Scientist: The target is the energy transducer TonB from Maribacter sp., possibly just one domain of it.

Target sequence: LKMEYQGKISTMFKINEDGSIGNIKTKGRYKILEEEAIRIIKLLPKLQPGLINGEPKKIPFSIPIIFTLH

The starting design is a 92-residue minibinder: MSLKKLLAQLLNIIFMVKFLKNPKIRRIWVNSISYKLQMAIDKLRKRGDFENAEKLREVRKDLRKKPSKEAIKEALEVVKEVYKEVKEAANQ

Folding the sequences together gives this model.
């Protein structure tokens, strides 16, 4: 992927009880970077599920994706 | 977001980076982890916890330079240690 843009894309998604990722939301200046951020998040392996009283629960997760030139 | 939740999120994502094999994808996530580590560093300094802030600063620096298996392992251990201390302080 050849990138001609840089910036920070705010992301939020849910970590499901099985560690899979859903409900991806993004916000940033450039739509092309938002689309790339979604693609990158979809490539993640399963994450550790959140535990509430020892039981897996669907939890929110937020992290920016930071695109830099070079 | 509370410092405790921020550290918990960091533990989760740093652990995941350990298993990423594509170096371009790994670098992208390390950049994002670096950003969240700085947020944690800032919150620790604001609380006067300069010792733990410095610990996180050092692992952030090492991860940014080279996200080696050793750097990731060290970052995970340090963040886990800081998380434990933050949890214990909140209970007192």
């Amino acid at each position: 992927l050849k990138m001609e843009y840089q910036g920070k894309i705010s992301t939020m998604f849910k970590i499901n009880e099985d560690g899979s990722i859903g409900n991806i939301k993004t916000k940033g200046r450039y739509k092309i970077l938002e689309e790339e951020a979604i693609r990158i998040i979809k490539l993640l392996p399963k994450l550790q599920p959140g535990l509430i009283n020892g039981e897996p629960k669907k939890i929110p997760f937020s992290i920016p994706i930071i695109f830099t030139l070079h | 977001m509370s410092l405790k939740k921020l550290l918990a999120q960091l533990l989760n994502i740093i652990f995941m980076v350990k298993f990423l094999k594509n170096p371009k994808i790994r670098r992208i996530w390390v950049n994002s982890i670096s950003y969240k580590l700085q947020m944690a560093i800032d919150k620790l300094r604001k609380r006067g916890d300069f010792e733990n802030a410095e610990k996180l600063r050092e692992v952030r620096k090492d991860l940014r330079k080279k996200p080696s298996k050793e750097a990731i392992k060290e970052a995970l251990e340090v963040v886990k240690e800081v998380y434990k201390e933050v949890k214990e302080a909140a209970n007192q």

What site does it occupy?

Colleague: A largely hydrophobic surface formed by strands, a helix and a loop. Binder helix 1 lies against target L44, P45, L47 and F61, while helix 2 covers target I40 and follows the strand from S62 to I66. The structures and all effects on binding are computed predictions, not measurements.

Scientist: The first round changes the binder by I28F. Is that an upgrade?

Colleague: No, it is a large predicted downgrade. Binder I28, in helix 2, rests against target I40, and with phenylalanine there the binder cannot be placed reliably. The rigid ring may be too bulky for that space.

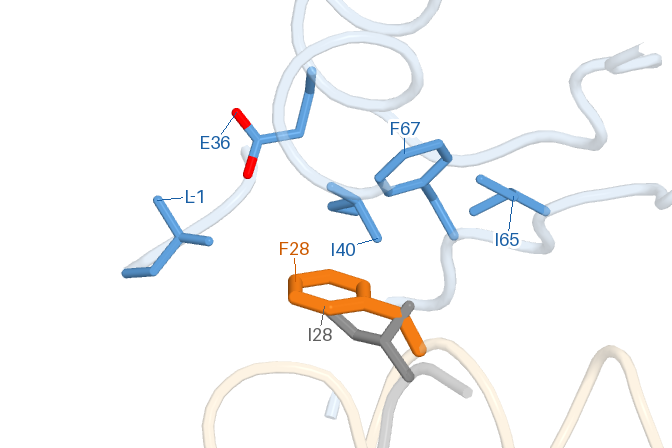
I28F near target I40, I65 and F67, with the old side chain gray, the new one orange and target residues blue. Here and below, any dashes link polar atoms that lie close in one sampled model; the discussion ignores those that don't recur across predictions.

Scientist: Is S32N favourable or unfavourable for binding?

Colleague: Strongly unfavourable, by prediction. Binder S32 touches target I63 and hydrogen-bonds to the backbone of P64. The variant has no dependable binding geometry. Asparagine can also form hydrogen bonds, so I suspect size matters this close to the strand.

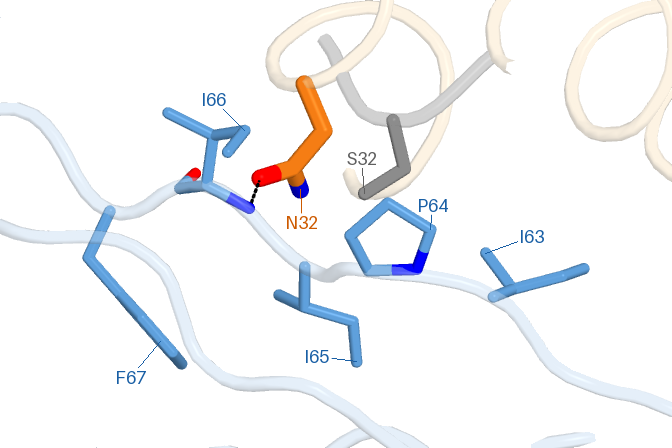
S32N beside target I63, P64 and I65.

Scientist: After Q9H/W29M/K36F, does binding go down?

Colleague: Yes, it is expected to go down. Binder H9 keeps target F61 and adds a hydrogen bond to the S62 backbone. Binder M29 retains target I40, I63 and I65 but loses I41 and L44, which the broad tryptophan ring reaches. Binder F36 leans on target P64, giving up lysine's contact with I63 and its bond to the S62 backbone. Binder N12 also releases target Q48. This round cannot apportion the blame.

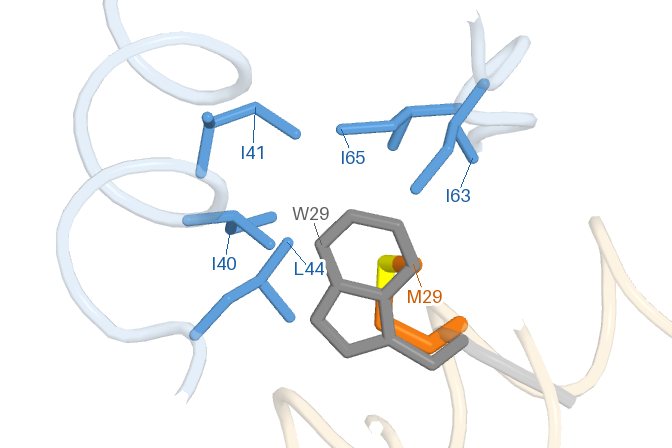
W29M among target I40, I41, L44, I63 and I65.

Scientist: Does N31F improve affinity?

Colleague: No, predicted affinity drops sharply. Binder N31 only grazes target I66 and T68, yet the variant finds no convincing placement. Such slight contacts don't explain so large a loss.

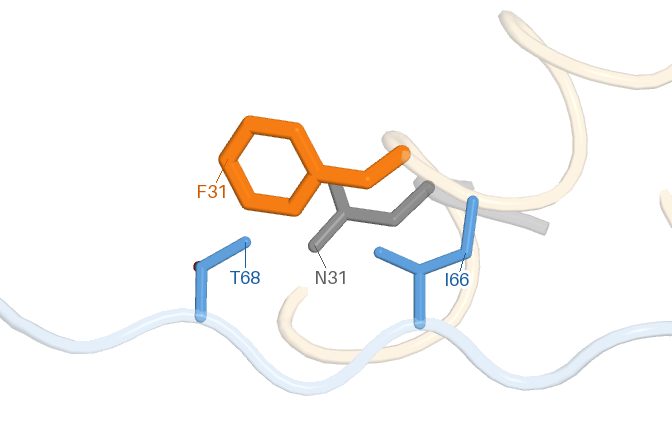
N31F near target I66 and T68.

Scientist: Is the binder improved by I13Y?

Colleague: It appears not; modelled binding worsens greatly. Binder I13, in helix 1, nestles against target F61 and I63, and with tyrosine the arrangement of the complex becomes uncertain. A large ring with a polar tip probably fits this greasy spot poorly. The starting design remains the running best.

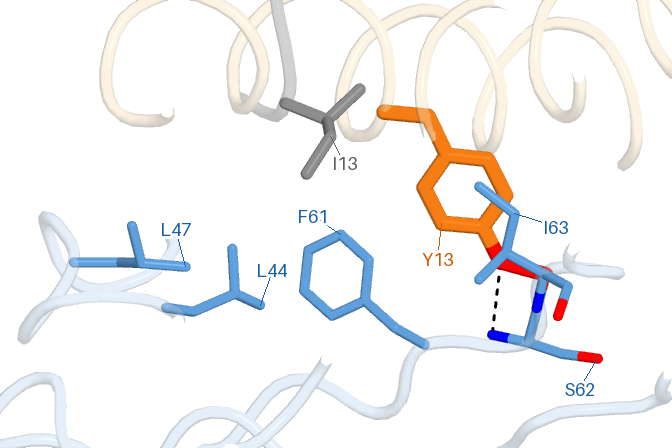
I13Y near target L44, F61 and I63.

Scientist: Is Q9R an upgrade?

Colleague: Yes, a predicted upgrade, and it becomes the running best. Binder Q9 lies against target F61, whereas the longer arginine lies along P60 and hydrogen-bonds to its backbone. Other helix 1 contacts shift too: binder F15 gains target L47 and I52, and binder M16 gains target I15, while binder N12 loses target Q48 and binder I13 loses target I63. The benefit could come from the new bond, the repacking or both.

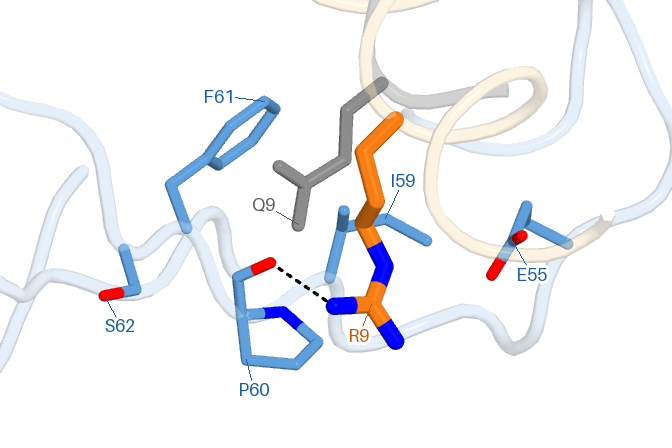
Q9R beside target I59, P60 and F61.

Scientist: On top of that, is N12I favourable or unfavourable?

Colleague: Favourable in the predictions, so it joins Q9R in the running best. Binder N12, no longer bonded to target Q48, holds a polar amide against target F61. Isoleucine keeps that contact and adds target I59, and a nonpolar side chain plausibly suits those neighbours better. The gain comes even though binder M16 leaves target F61 and binder F19 leaves target L47.

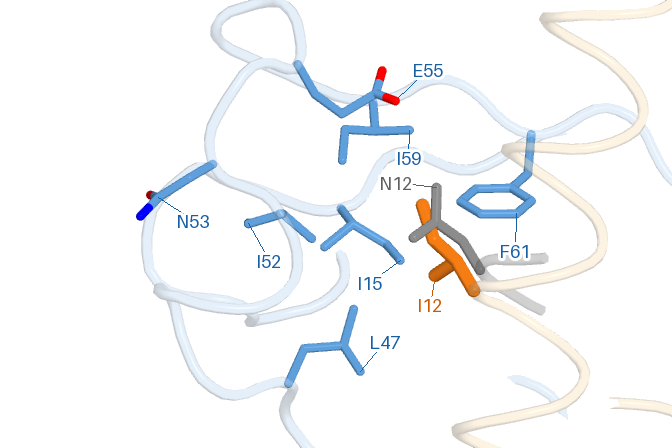
N12I near target I52, I59 and F61.

Scientist: Does binding go down after D62N?

Colleague: No, computed binding stays level, and the change is not kept. Binder position 62, in helix 3, has no lasting contact with the target as either residue. A few helix 1 contacts shift without evident net effect.

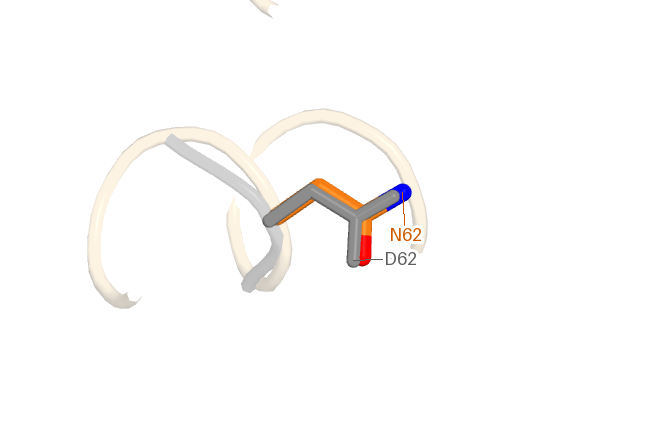
D62N, with no target residue close enough to draw.

Scientist: Does K36A improve affinity?

Colleague: No, affinity is predicted to drop, so lysine stays. Binder K36 hydrogen-bonds to the backbone of target S62 and lies against I63. Alanine cannot make that bond and only brushes target I63, which binder W29 also loses. Lysine's length and its polar tip both seem useful here.

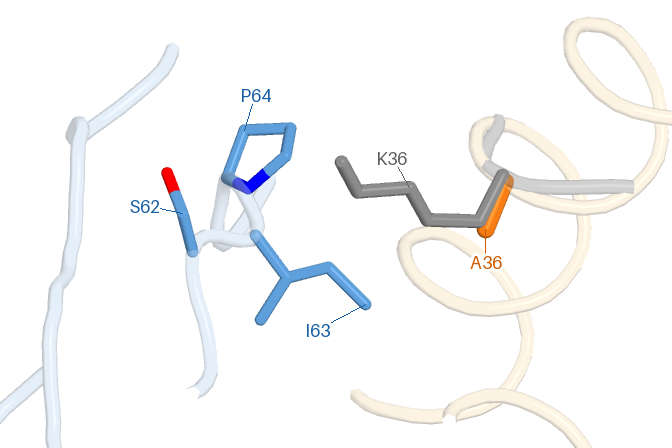
K36A beside target S62, I63 and P64.

Scientist: Is the binder improved by F15Y?

Colleague: It appears not; predicted binding hardly moves, and phenylalanine stays. Either ring sits against target L47 and L51, so the added hydroxyl seems merely tolerated. Binder I12 picks up target L47 without a clear benefit.

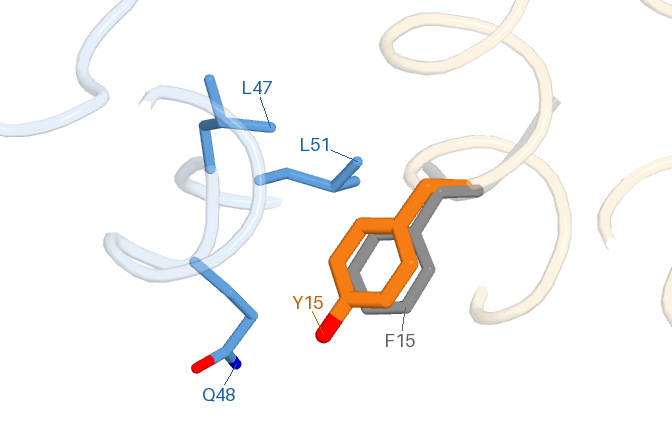
F15Y near target L47, Q48 and L51.

Scientist: Is A8E/L11V/R64K an upgrade?

Colleague: Yes, a computed upgrade, and all three enter the running best. None of the old residues touches the target consistently. Binder E8 now hydrogen-bonds to target N53 and forms a salt bridge with K57, though it also approaches the like-charged E55. Binder V11 just skims target I52, and binder K64 remains off the interface.

Elsewhere, binder I13, M16 and F19 gain target F61, I52 and L47 respectively, while binder F15 loses target L51 and binder M16 loses target L44. The glutamate's polar contacts are a tempting explanation, but this round does not isolate them.

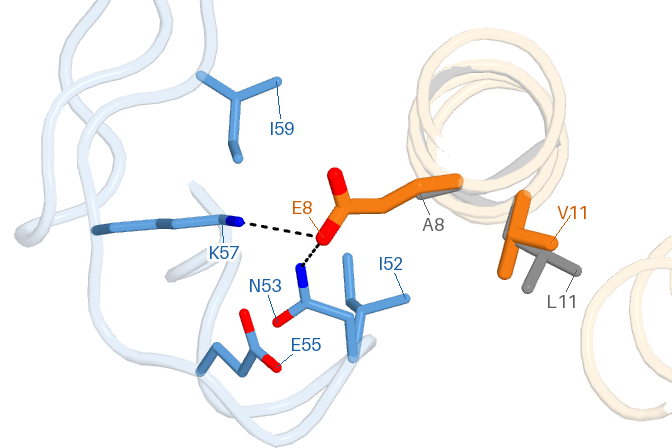
A8E/L11V near target I52, N53, E55 and K57.

Scientist: Is F15Q favourable or unfavourable?

Colleague: Unfavourable, as modelled, so it is dropped. Binder F15 covers target L47 and I52, while glutamine reaches only L51. Binder E8 also loses its hydrogen bond and salt bridge, and binder M16 trades target I52 for L44. Given that tyrosine is tolerated, this patch probably prefers a broad hydrophobic ring to a flexible amide.

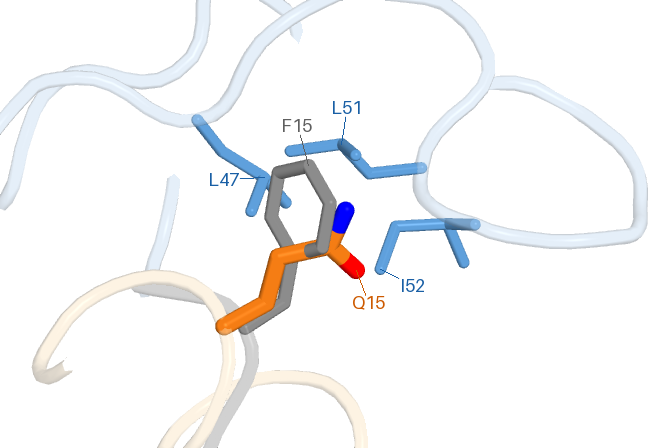
F15Q beside target L47, L51 and I52.

Scientist: With A71V, does binding go down?

Colleague: No, it is expected to stay level. Neither residue at this position in binder helix 4 engages the target, and the running best stands.

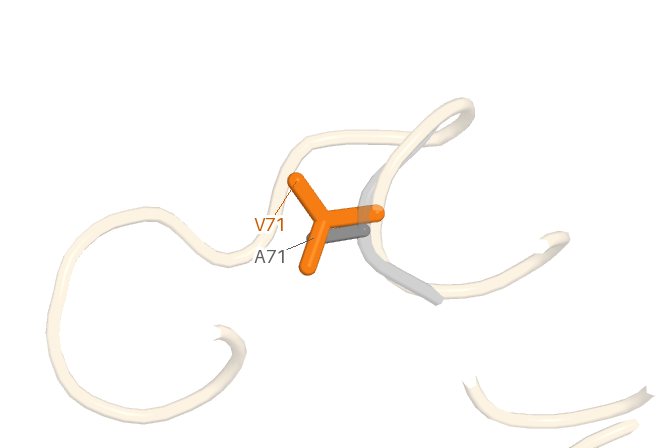
A71V, with no target residue near enough to show.

Scientist: Does R45E improve affinity?

Colleague: No, predicted affinity is steady, and arginine stays. Binder position 45 is in helix 2 but makes no persistent target contact with either charge. Binder W29 gains a hydrogen bond to the backbone of target I40, to no apparent advantage.

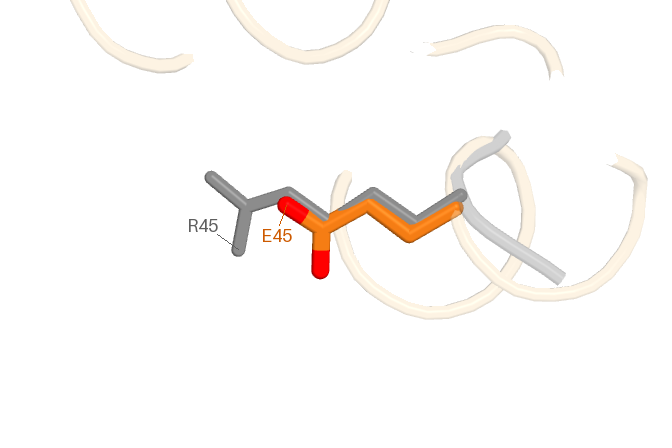
R45E, with no target residue within drawing range.

Scientist: Is the binder improved by I13V/N31Q/S32K?

Colleague: It appears not; computed binding is far worse, and the changes are discarded. In the running best, binder I13 meets target L44 and F61, binder N31 skims target I66 and T68, and binder S32 bonds to the target P64 backbone. The variant has no trustworthy placement to compare. Crowding by lysine at binder position 32 would agree with S32N, but the other changes could contribute.

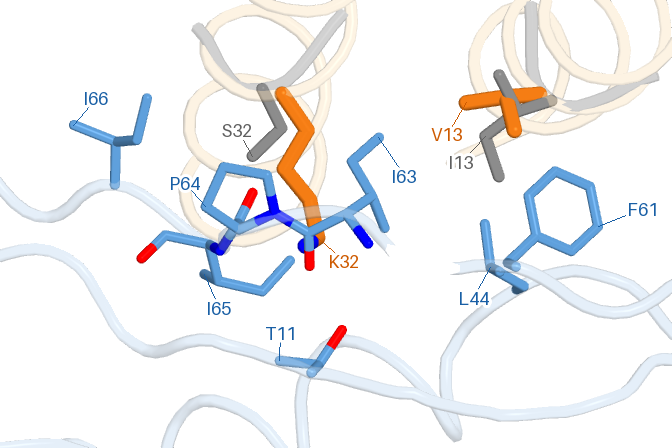
S32K/I13V laid onto the earlier design's pose, near target L44, F61, I63 and P64.

Scientist: Is V30A an upgrade?

Colleague: No, more of a sidegrade in the predictions, and it is not kept. Neither side chain holds a contact with the target. The salt bridge from binder E8 to target K57 disappears at no clear cost, which suggests it is not essential.

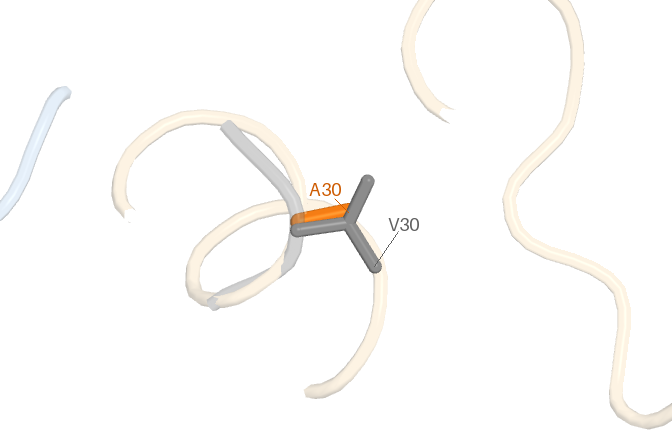
V30A, with no target residue close enough to appear.

Scientist: Which design is best overall?

Colleague: The one carrying A8E/Q9R/L11V/N12I/R64K. It is predicted to bind far better than the start, and its interface is modelled with confidence.

Its sequence: MSLKKLLERLVIIIFMVKFLKNPKIRRIWVNSISYKLQMAIDKLRKRGDFENAEKLREVRKDLKKKPSKEAIKEALEVVKEVYKEVKEAANQ

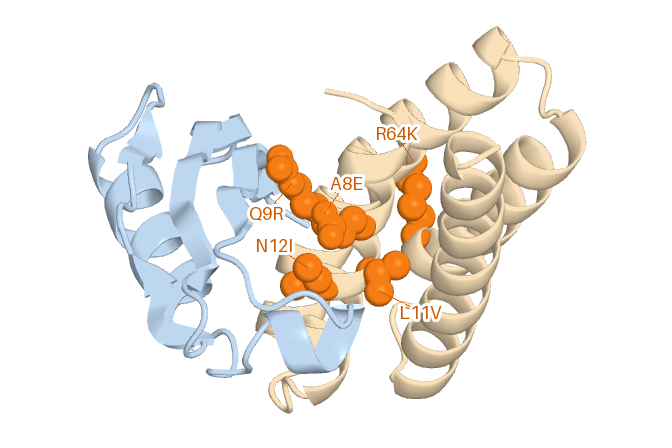
The final complex, with the target pale blue, the binder pale orange and side chains that differ from the start as orange spheres.

Scientist: What does this target want from a binder?

Colleague: The predictions favour hydrophobic packing from two helices, edged by hydrogen bonds to the target's strand backbone. On binder helix 1, that means a long donor, R9, reaching target P60; aliphatic I12 and I13 around target F61; and an aromatic ring at binder position 15, alongside M16, on target L47 and I52. Binder E8 may help near target N53 and K57, though its own contribution is unresolved.

On binder helix 2, they favour keeping the starting residues. Binder I28 and the broad W29 cover the patch around target I40, although tryptophan is never changed alone. The small binder S32 and the long K36 bond to the backbone of target P64 and S62 respectively.

They argue against aromatic rings at binder positions 13, 28 and 31, larger residues at 32, glutamine at 15 and trimming 36 to alanine. Single changes away from the interface make little predicted difference.